# Side-chain changes in a minibinder against Cmr5

The target was the CRISPR type III-B/RAMP module-associated protein Cmr5 from Cyanophyceae, and the starting design was a 63-residue minibinder.

Target sequence: MTFDPRTIATPVYEALSGLRTQYNNQDARLKEQKSQAVELYTYLSTWGIMRLKAEETALSQDGKKDVVKKYFACLEQLSEIKNLANSDGLKTLKTLGTDEYLGLTGLGLTVAQEFSFWANAIYHDIKGE

Starting binder sequence: DEEEREKEAILKILQALNEIVDIFFWKSEKGELSDEEEVIYKALSSFLDALRSYFMKRFGGNR

Backbone model:
Amino acid sequence: MTFDPRTIATPVYEALSGLRTQYNNQDARLKEQKSQAVELYTYLSTWGIMRLKAEETALSQDGKKDVVKKYFACLEQLSEIKNLANSDGLKTLKTLGTDEYLGLTGLGLTVAQEFSFWANAIYHDIKGE
Amino acid sequence: DEEEREKEAILKILQALNEIVDIFFWKSEKGELSDEEEVIYKALSSFLDALRSYFMKRFGGNR
């Protein structure tokens, strides 16, 4: 499946810009958001998409949870896989057929790269953790 | 940068390992894993664990 880079970039940019605007002046939360977004591609590459979805509820830092939630919201929008971004996301991942799962993982890596790229741009003035 | 190229090469291997191990995991859950695939699954899972540990020690962040 081929995606125009601009098609993937727009929802990612909007997600991160929205978080920055929503939590303006909450420096600690913005630092957490940047940290998670910058590391998202590496985390996904190392641990896989199922573990990343589990982190959505397991993470103790609210800013990191913000980014993981936005990541899966973007991924749901782009993949058109229903019930990926909500609390049923792990169940959804477990029930995908092999071809759907592999396709989702490939798209997921591309989306994560966009998150890492836009995090550096949108949070350029925030010292990361 | 040679260190950055090494990091990227390892990440690509980790990506592939995660995919194939997940496929074998699902086949195992369905009772569809052959005896030969079981041997491969165990070997790949062990290697994945070792490579994760190496990557985190060498290139790991705060997690």

The site on Cmr5 was mostly helical. The binder's first helix ran across target Tyr41, Ser45, Thr46 and Met50 and a neighboring surface that included Lys94, Tyr101, Leu102 and Thr105. Its second helix met target Thr42 and Trp47.

All structures here were modeled, and every statement about binding is a prediction drawn from those models, not a measurement. Each variant added one binder mutation to the working design, meaning the best design up to that point, and was compared with it.

## 1. Arg52→Ser

Arg52, on the binder's second helix, hydrogen-bonded to the backbone of target Thr46 and Trp47 and lay against Trp47. With serine, predicted affinity was far lower. The model found no reliable binding pose, perhaps because serine was too short to reach those partners.

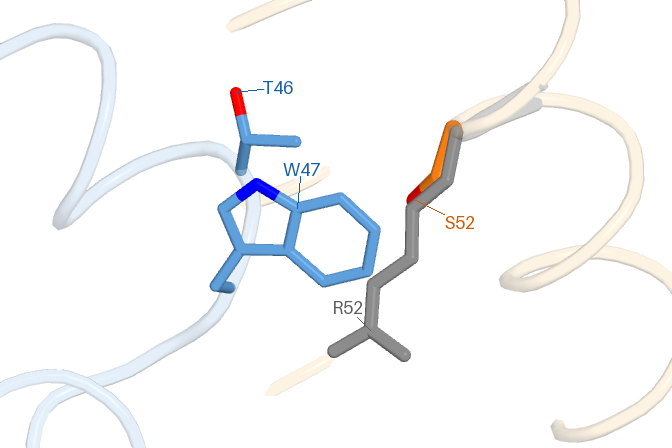
Arg52→Ser overlaid on the earlier pose, with the old side chain gray, the new one orange, and target Thr46 and Trp47 blue. These views use one predicted model apiece and draw its polar contacts as dashes; only those that persist from model to model count as bonds in the text.

## 2. Arg52→Ile

Isoleucine replaced the same arginine beside target Thr46 and Trp47. This mutation was expected to reduce affinity sharply. No dependable complex emerged, and a plausible cause is that a hydrocarbon side chain cannot hydrogen-bond to the target's backbone.

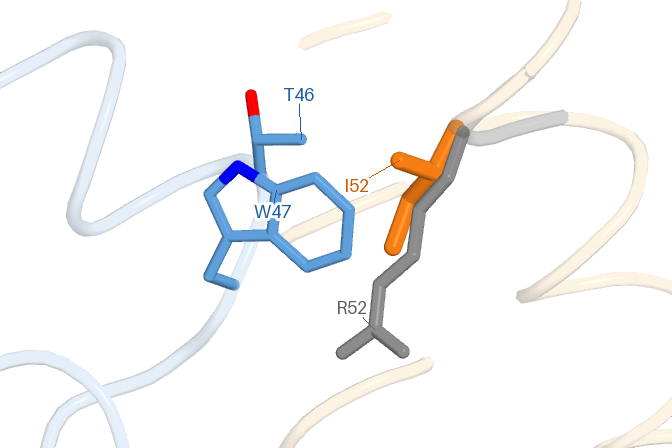
Arg52→Ile placed on the earlier pose, beside target Thr46 and Trp47.

## 3. Arg52→Tyr

Tyrosine put an aromatic ring where arginine had met target Trp47 and the nearby backbone. Predicted affinity fell steeply, and the binder could not be placed with confidence. Tyrosine can donate a hydrogen bond, but its rigid ring may have held the hydroxyl in an unsuitable spot.

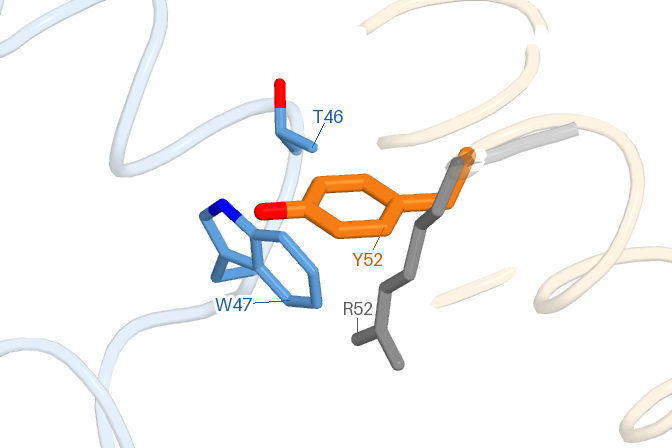
Arg52→Tyr superimposed on the earlier pose, with target Thr46 and Trp47.

## 4. Asn18→Phe

Asn18, on the binder's first helix, hydrogen-bonded to the backbone of target Ser45 and Thr46. Phenylalanine was expected to reduce affinity greatly. The pose was uncertain, but a large ring with no polar group probably suited this close approach to the backbone poorly.

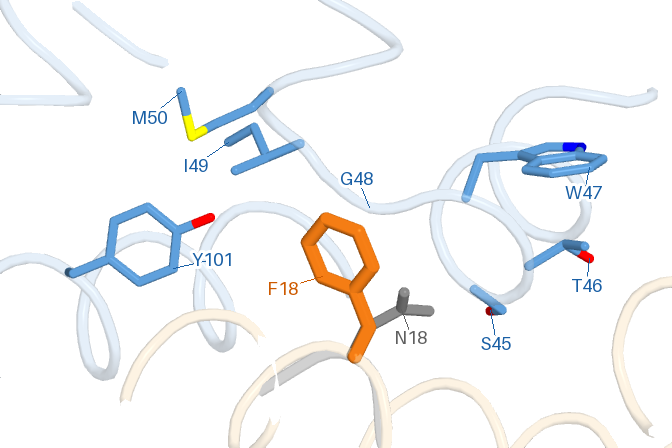
Asn18→Phe overlaid on the earlier pose, near target Ser45, Thr46, Trp47, Met50 and Tyr101.

## 5. Lys7→Arg

Lys7, early in the binder's first helix, had no consistent contact with the target. Predicted affinity was higher with arginine, and this variant became the working design.

Arg7 hydrogen-bonded to target Thr42, probably helped by the reach and multiple donors of its guanidinium group. Elsewhere, binder Phe25 gained packing against target Met50, and binder Trp26 against target Leu93 and Tyr101. Binder Arg63 lost its contact with target Tyr43 but also moved clear of the like-charged target Lys64. The benefit may therefore have extended beyond the new bond.

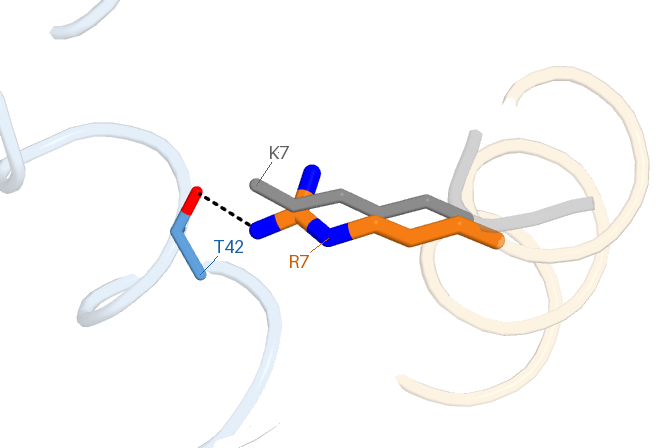
Lys7→Arg, shown with target Thr42.

## 6. Phe25→Trp

Phe25, on the binder's first helix, now rested against target Met50. Enlarging it to tryptophan left predicted affinity much lower. Trp25 only grazed target Lys94, binder Asp22 and Trp26 lost their packing against target Met50, and binder Asn18 lost its contact with target Gly48. The larger ring apparently fitted poorly and unsettled its neighbors.

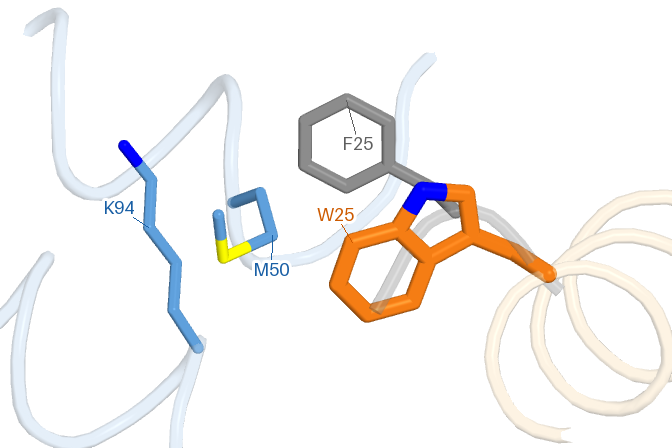
Phe25→Trp, with target Met50 and Lys94.

## 7. Gln15→Trp

Binder Gln15, on the first helix, hydrogen-bonded to target Tyr41 and Ser45 and packed against Ser45 and Leu109. Tryptophan was expected to reduce affinity.

Trp15 lay against target Ser45, Thr105 and Leu109 and made a backbone-to-backbone hydrogen bond with Ser45, but the bond to Tyr41 was gone. Binder Glu19 traded packing for a hydrogen bond at target Thr105, while binder Lys30 lost a bond to the backbone of target Lys94. The added surface seemingly did not make up for glutamine's polar contacts.

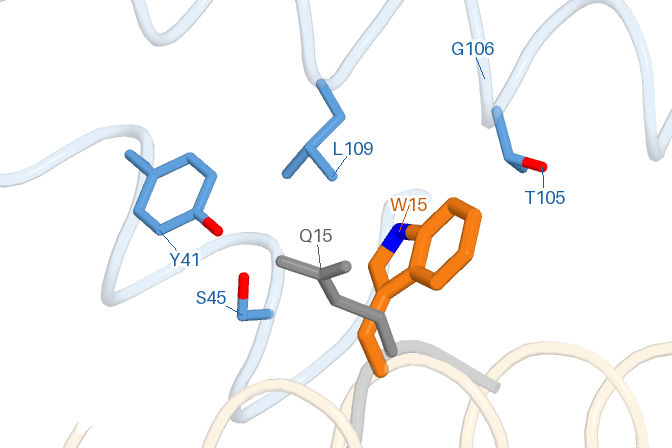
Gln15→Trp among target Tyr41, Ser45, Thr105 and Leu109.

## 8. Arg52→Leu

Binder Arg52 still bonded to the backbone of target Thr46 and Trp47 and leaned on Trp47. Leucine brought a large drop in predicted affinity. No trustworthy pose was found; like isoleucine, leucine offered no side-chain donor, which may explain the loss.

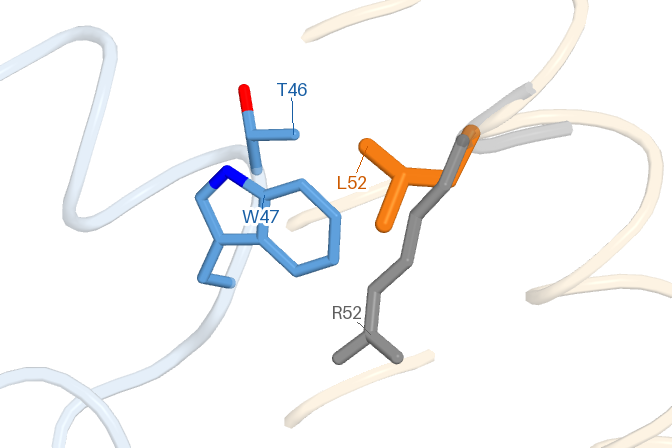
Arg52→Leu set on the earlier pose, next to target Thr46 and Trp47.

## 9. Gln15→Val

Valine replaced the binder glutamine that linked target Tyr41, Ser45 and Leu109. Predicted affinity was far lower, and the model gave no convincing complex. Valine is short, nonpolar and less comfortable in a helix, and any of these traits could have contributed.

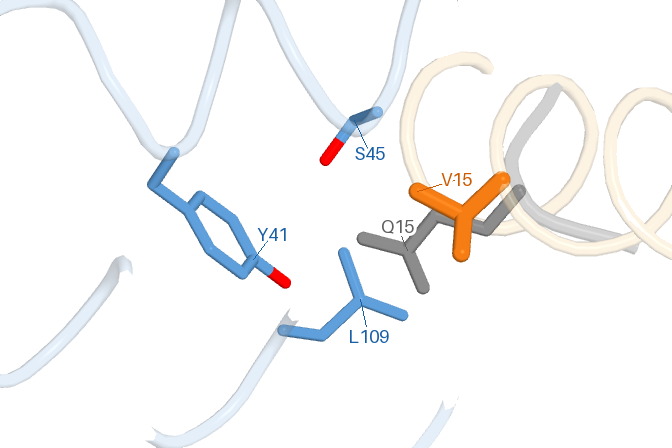
Gln15→Val overlaid on the earlier pose, with target Tyr41, Ser45 and Leu109.

## 10. Asn18→Asp

Besides bonding to the backbone of target Ser45 and Thr46, binder Asn18 now touched target Trp47 and Gly48. Aspartate, which has nearly the same shape, was expected to reduce affinity severely. Without a reliable pose the reason remained an inference: asparagine can donate hydrogen bonds to backbone carbonyls, whereas charged aspartate cannot and is costly to bury.

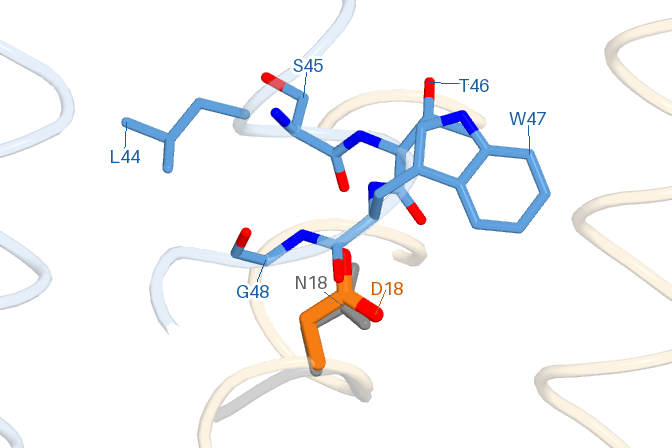
Asn18→Asp placed on the earlier pose, along target Leu44 through Gly48.

## 11. Glu19→Ala

Glu19, on the binder's first helix, lay against target Leu102 and Thr105. Alanine was expected to enhance affinity, and it joined Arg7 in the working design.

Ala19 made only slight contact with target Tyr101, Leu102 and Thr105, so new contacts did not explain the gain. Removing a charge from a largely nonpolar patch may have helped, as may alanine's preference for helices.

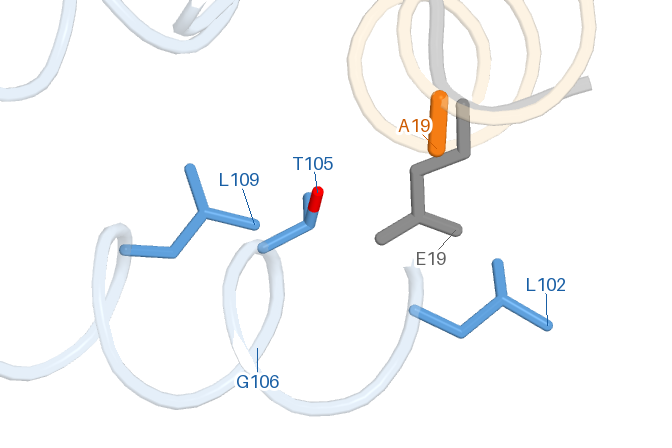
Glu19→Ala, facing target Leu102, Thr105, Gly106 and Leu109.

## 12. Arg52→Leu

Leucine was now tested alongside Ala19, in a binder whose Arg52 bonded to the backbone of target Thr46 and packed against target Trp47. Predicted affinity was again far lower. The pose was once more unresolved, suggesting that the need for a polar group here had persisted.

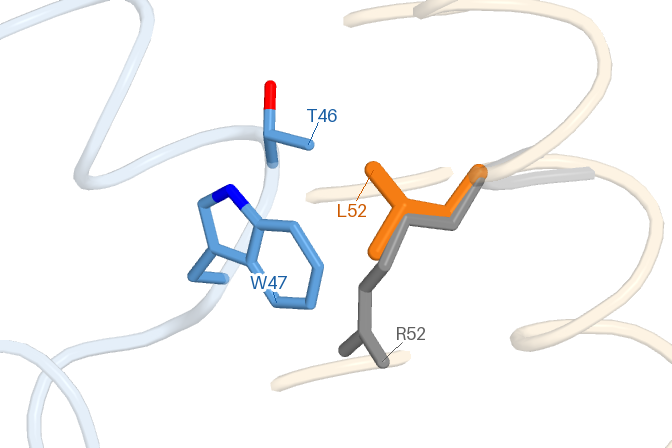
Arg52→Leu superimposed on the earlier pose, near target Thr46 and Trp47.

## 13. Asn18→Leu

Binder Asn18 had kept its bonds to the backbone of target Ser45 and Thr46 and its contacts with Trp47 and Gly48. With leucine, predicted affinity dropped a long way.

Leu18 packed against the same target residues, and binder Phe55 gained contact with target Thr46, but the hydrogen bonds were absent. Together with the phenylalanine and aspartate variants, this suggested that the position depended on the amide's chemistry, and that filling the space was not enough.

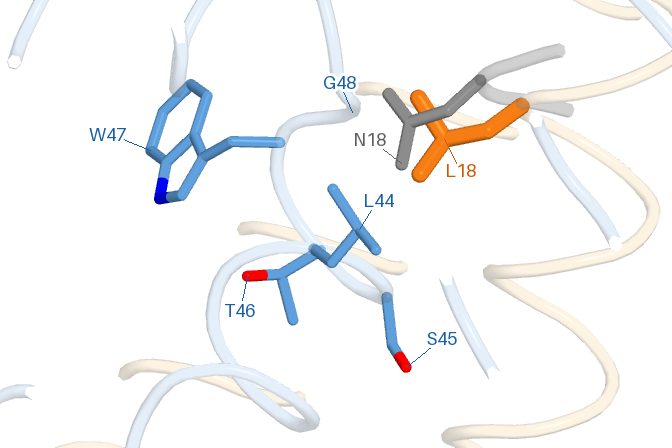
Asn18→Leu, beside target Leu44 through Gly48.

## 14. Met56→Gln

Met56, on the binder's second helix, only brushed target Thr46. Glutamine left predicted affinity essentially unchanged and was not carried forward. Gln56 lightly touched target Trp47, so probably neither side chain contributed much in this setting.

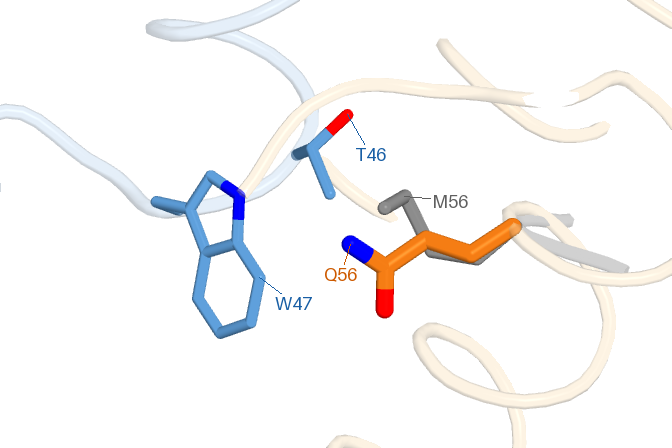
Met56→Gln, with target Thr46 and Trp47.

## 15. Asp22→Tyr

Asp22, on the binder's first helix, packed against target Met50 and Tyr101 and hydrogen-bonded to the latter. Tyrosine was expected to reduce affinity substantially.

Tyr22 kept only the packing against target Tyr101. Binder Phe25 also lost contact with target Met50, and binder Trp26 with target Leu93 and Tyr101. Beyond removing a hydrogen bond, the bulky ring probably crowded the neighboring aromatic residues.

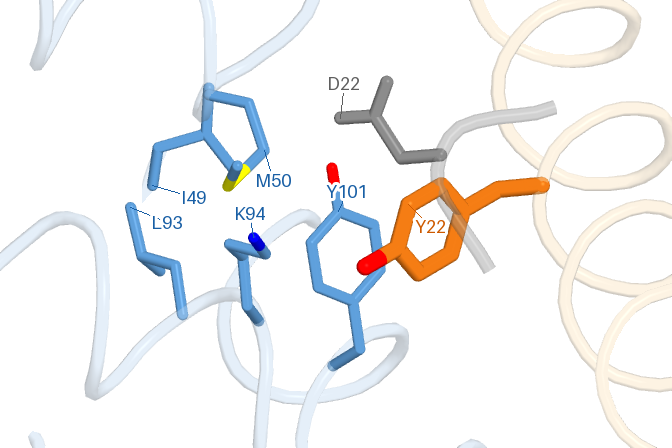
Asp22→Tyr among target Ile49, Met50, Leu93, Lys94 and Tyr101.

## 16. Trp26→Ile

Trp26, late in the binder's first helix, contacted target Met50, Leu93, Lys94 and Tyr101. Predicted affinity was about the same with isoleucine, and the working design kept tryptophan.

Ile26 retained all those partners except Leu93, and binder Phe25 gained contact with target Lys94. Binder Asp22, Ile23 and Lys30 lost contacts with target Met50, Tyr101 and Lys94, respectively. A smaller hydrophobic side chain evidently could do much of the ring's work.

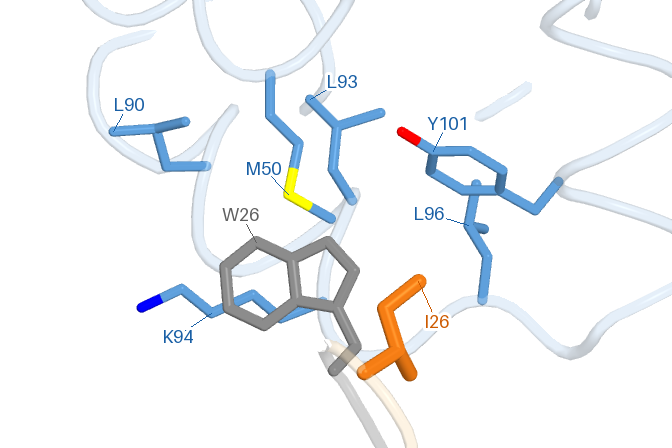
Trp26→Ile, with target Met50, Leu93, Lys94 and Tyr101 among the residues drawn.

## 17. Leu14→Tyr

Leu14, on the binder's first helix, made only glancing contact with target Ser45 and Thr46. Tyrosine gave a much lower predicted affinity. No credible pose remained, and those light contacts did not explain so large a loss. There may simply have been too little room for the ring.

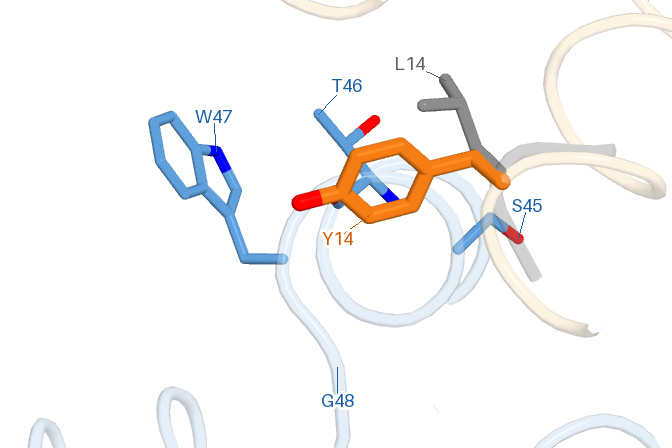
Leu14→Tyr overlaid on the earlier pose, by target Ser45 through Gly48.

## 18. Arg52→Gln

Glutamine replaced the binder arginine that bonded to the backbone of target Thr46 and rested on target Trp47. The mutation was expected to enhance affinity and entered the working design.

Gln52 preserved both interactions, and binder Met56 gained packing against target Trp47. Like arginine, glutamine carries a donor on a long, flexible side chain, which probably set it apart from serine, isoleucine, tyrosine and leucine. Its advantage over arginine was less clear, though a smaller, neutral group may have fitted more easily.

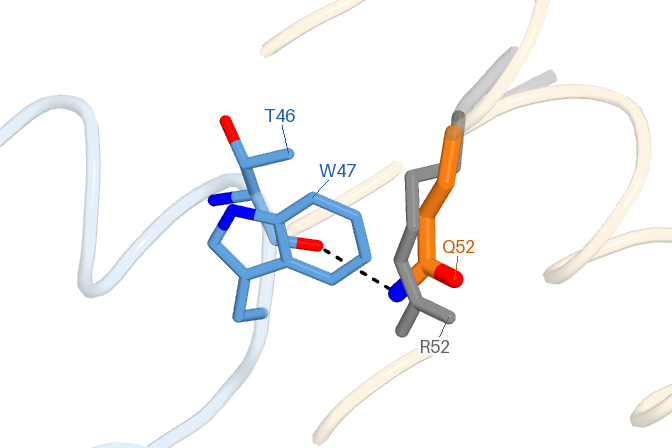
Arg52→Gln, beside target Thr46 and Trp47.

## The final design

The best design combined Lys7→Arg, Glu19→Ala and Arg52→Gln. Its predicted affinity was far higher than that of the starting design, and its interface was modeled with confidence.

Final binder sequence: DEEEREREAILKILQALNAIVDIFFWKSEKGELSDEEEVIYKALSSFLDALQSYFMKRFGGNR

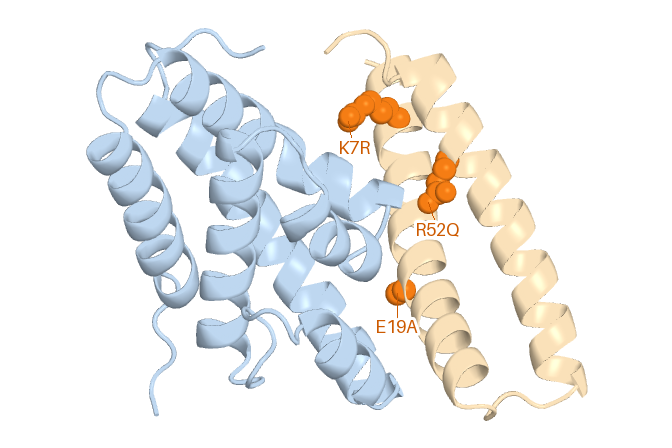
The final complex, with the target pale blue, the binder pale orange and the side chains that differ from the start as orange spheres.

## What this target wants from a binder

Above all, the predictions favored well-placed hydrogen bonds to the target stretch from Tyr41 to Trp47. Binder Gln15, Asn18 and Gln52 supplied them through neutral amides, and Arg7 added a bond to target Thr42. Position 52 preferred a flexible donor with enough reach, while position 18 tolerated none of the replacements tried.

Around target Met50 and Tyr101, the models favored binder Asp22 for hydrogen bonding, beside hydrophobic side chains: phenylalanine at 25, and either tryptophan or isoleucine at 26. Small, uncharged alanine was preferred to glutamate at binder position 19, and position 56 accepted methionine or glutamine when tested.

The predictions argued against nonpolar replacements at binder positions 15, 18 and 52, against aspartate at 18, and against serine or tyrosine at 52. They also disfavored larger aromatic side chains at 14, 22 and 25, where extra bulk seemed to disturb an already close fit.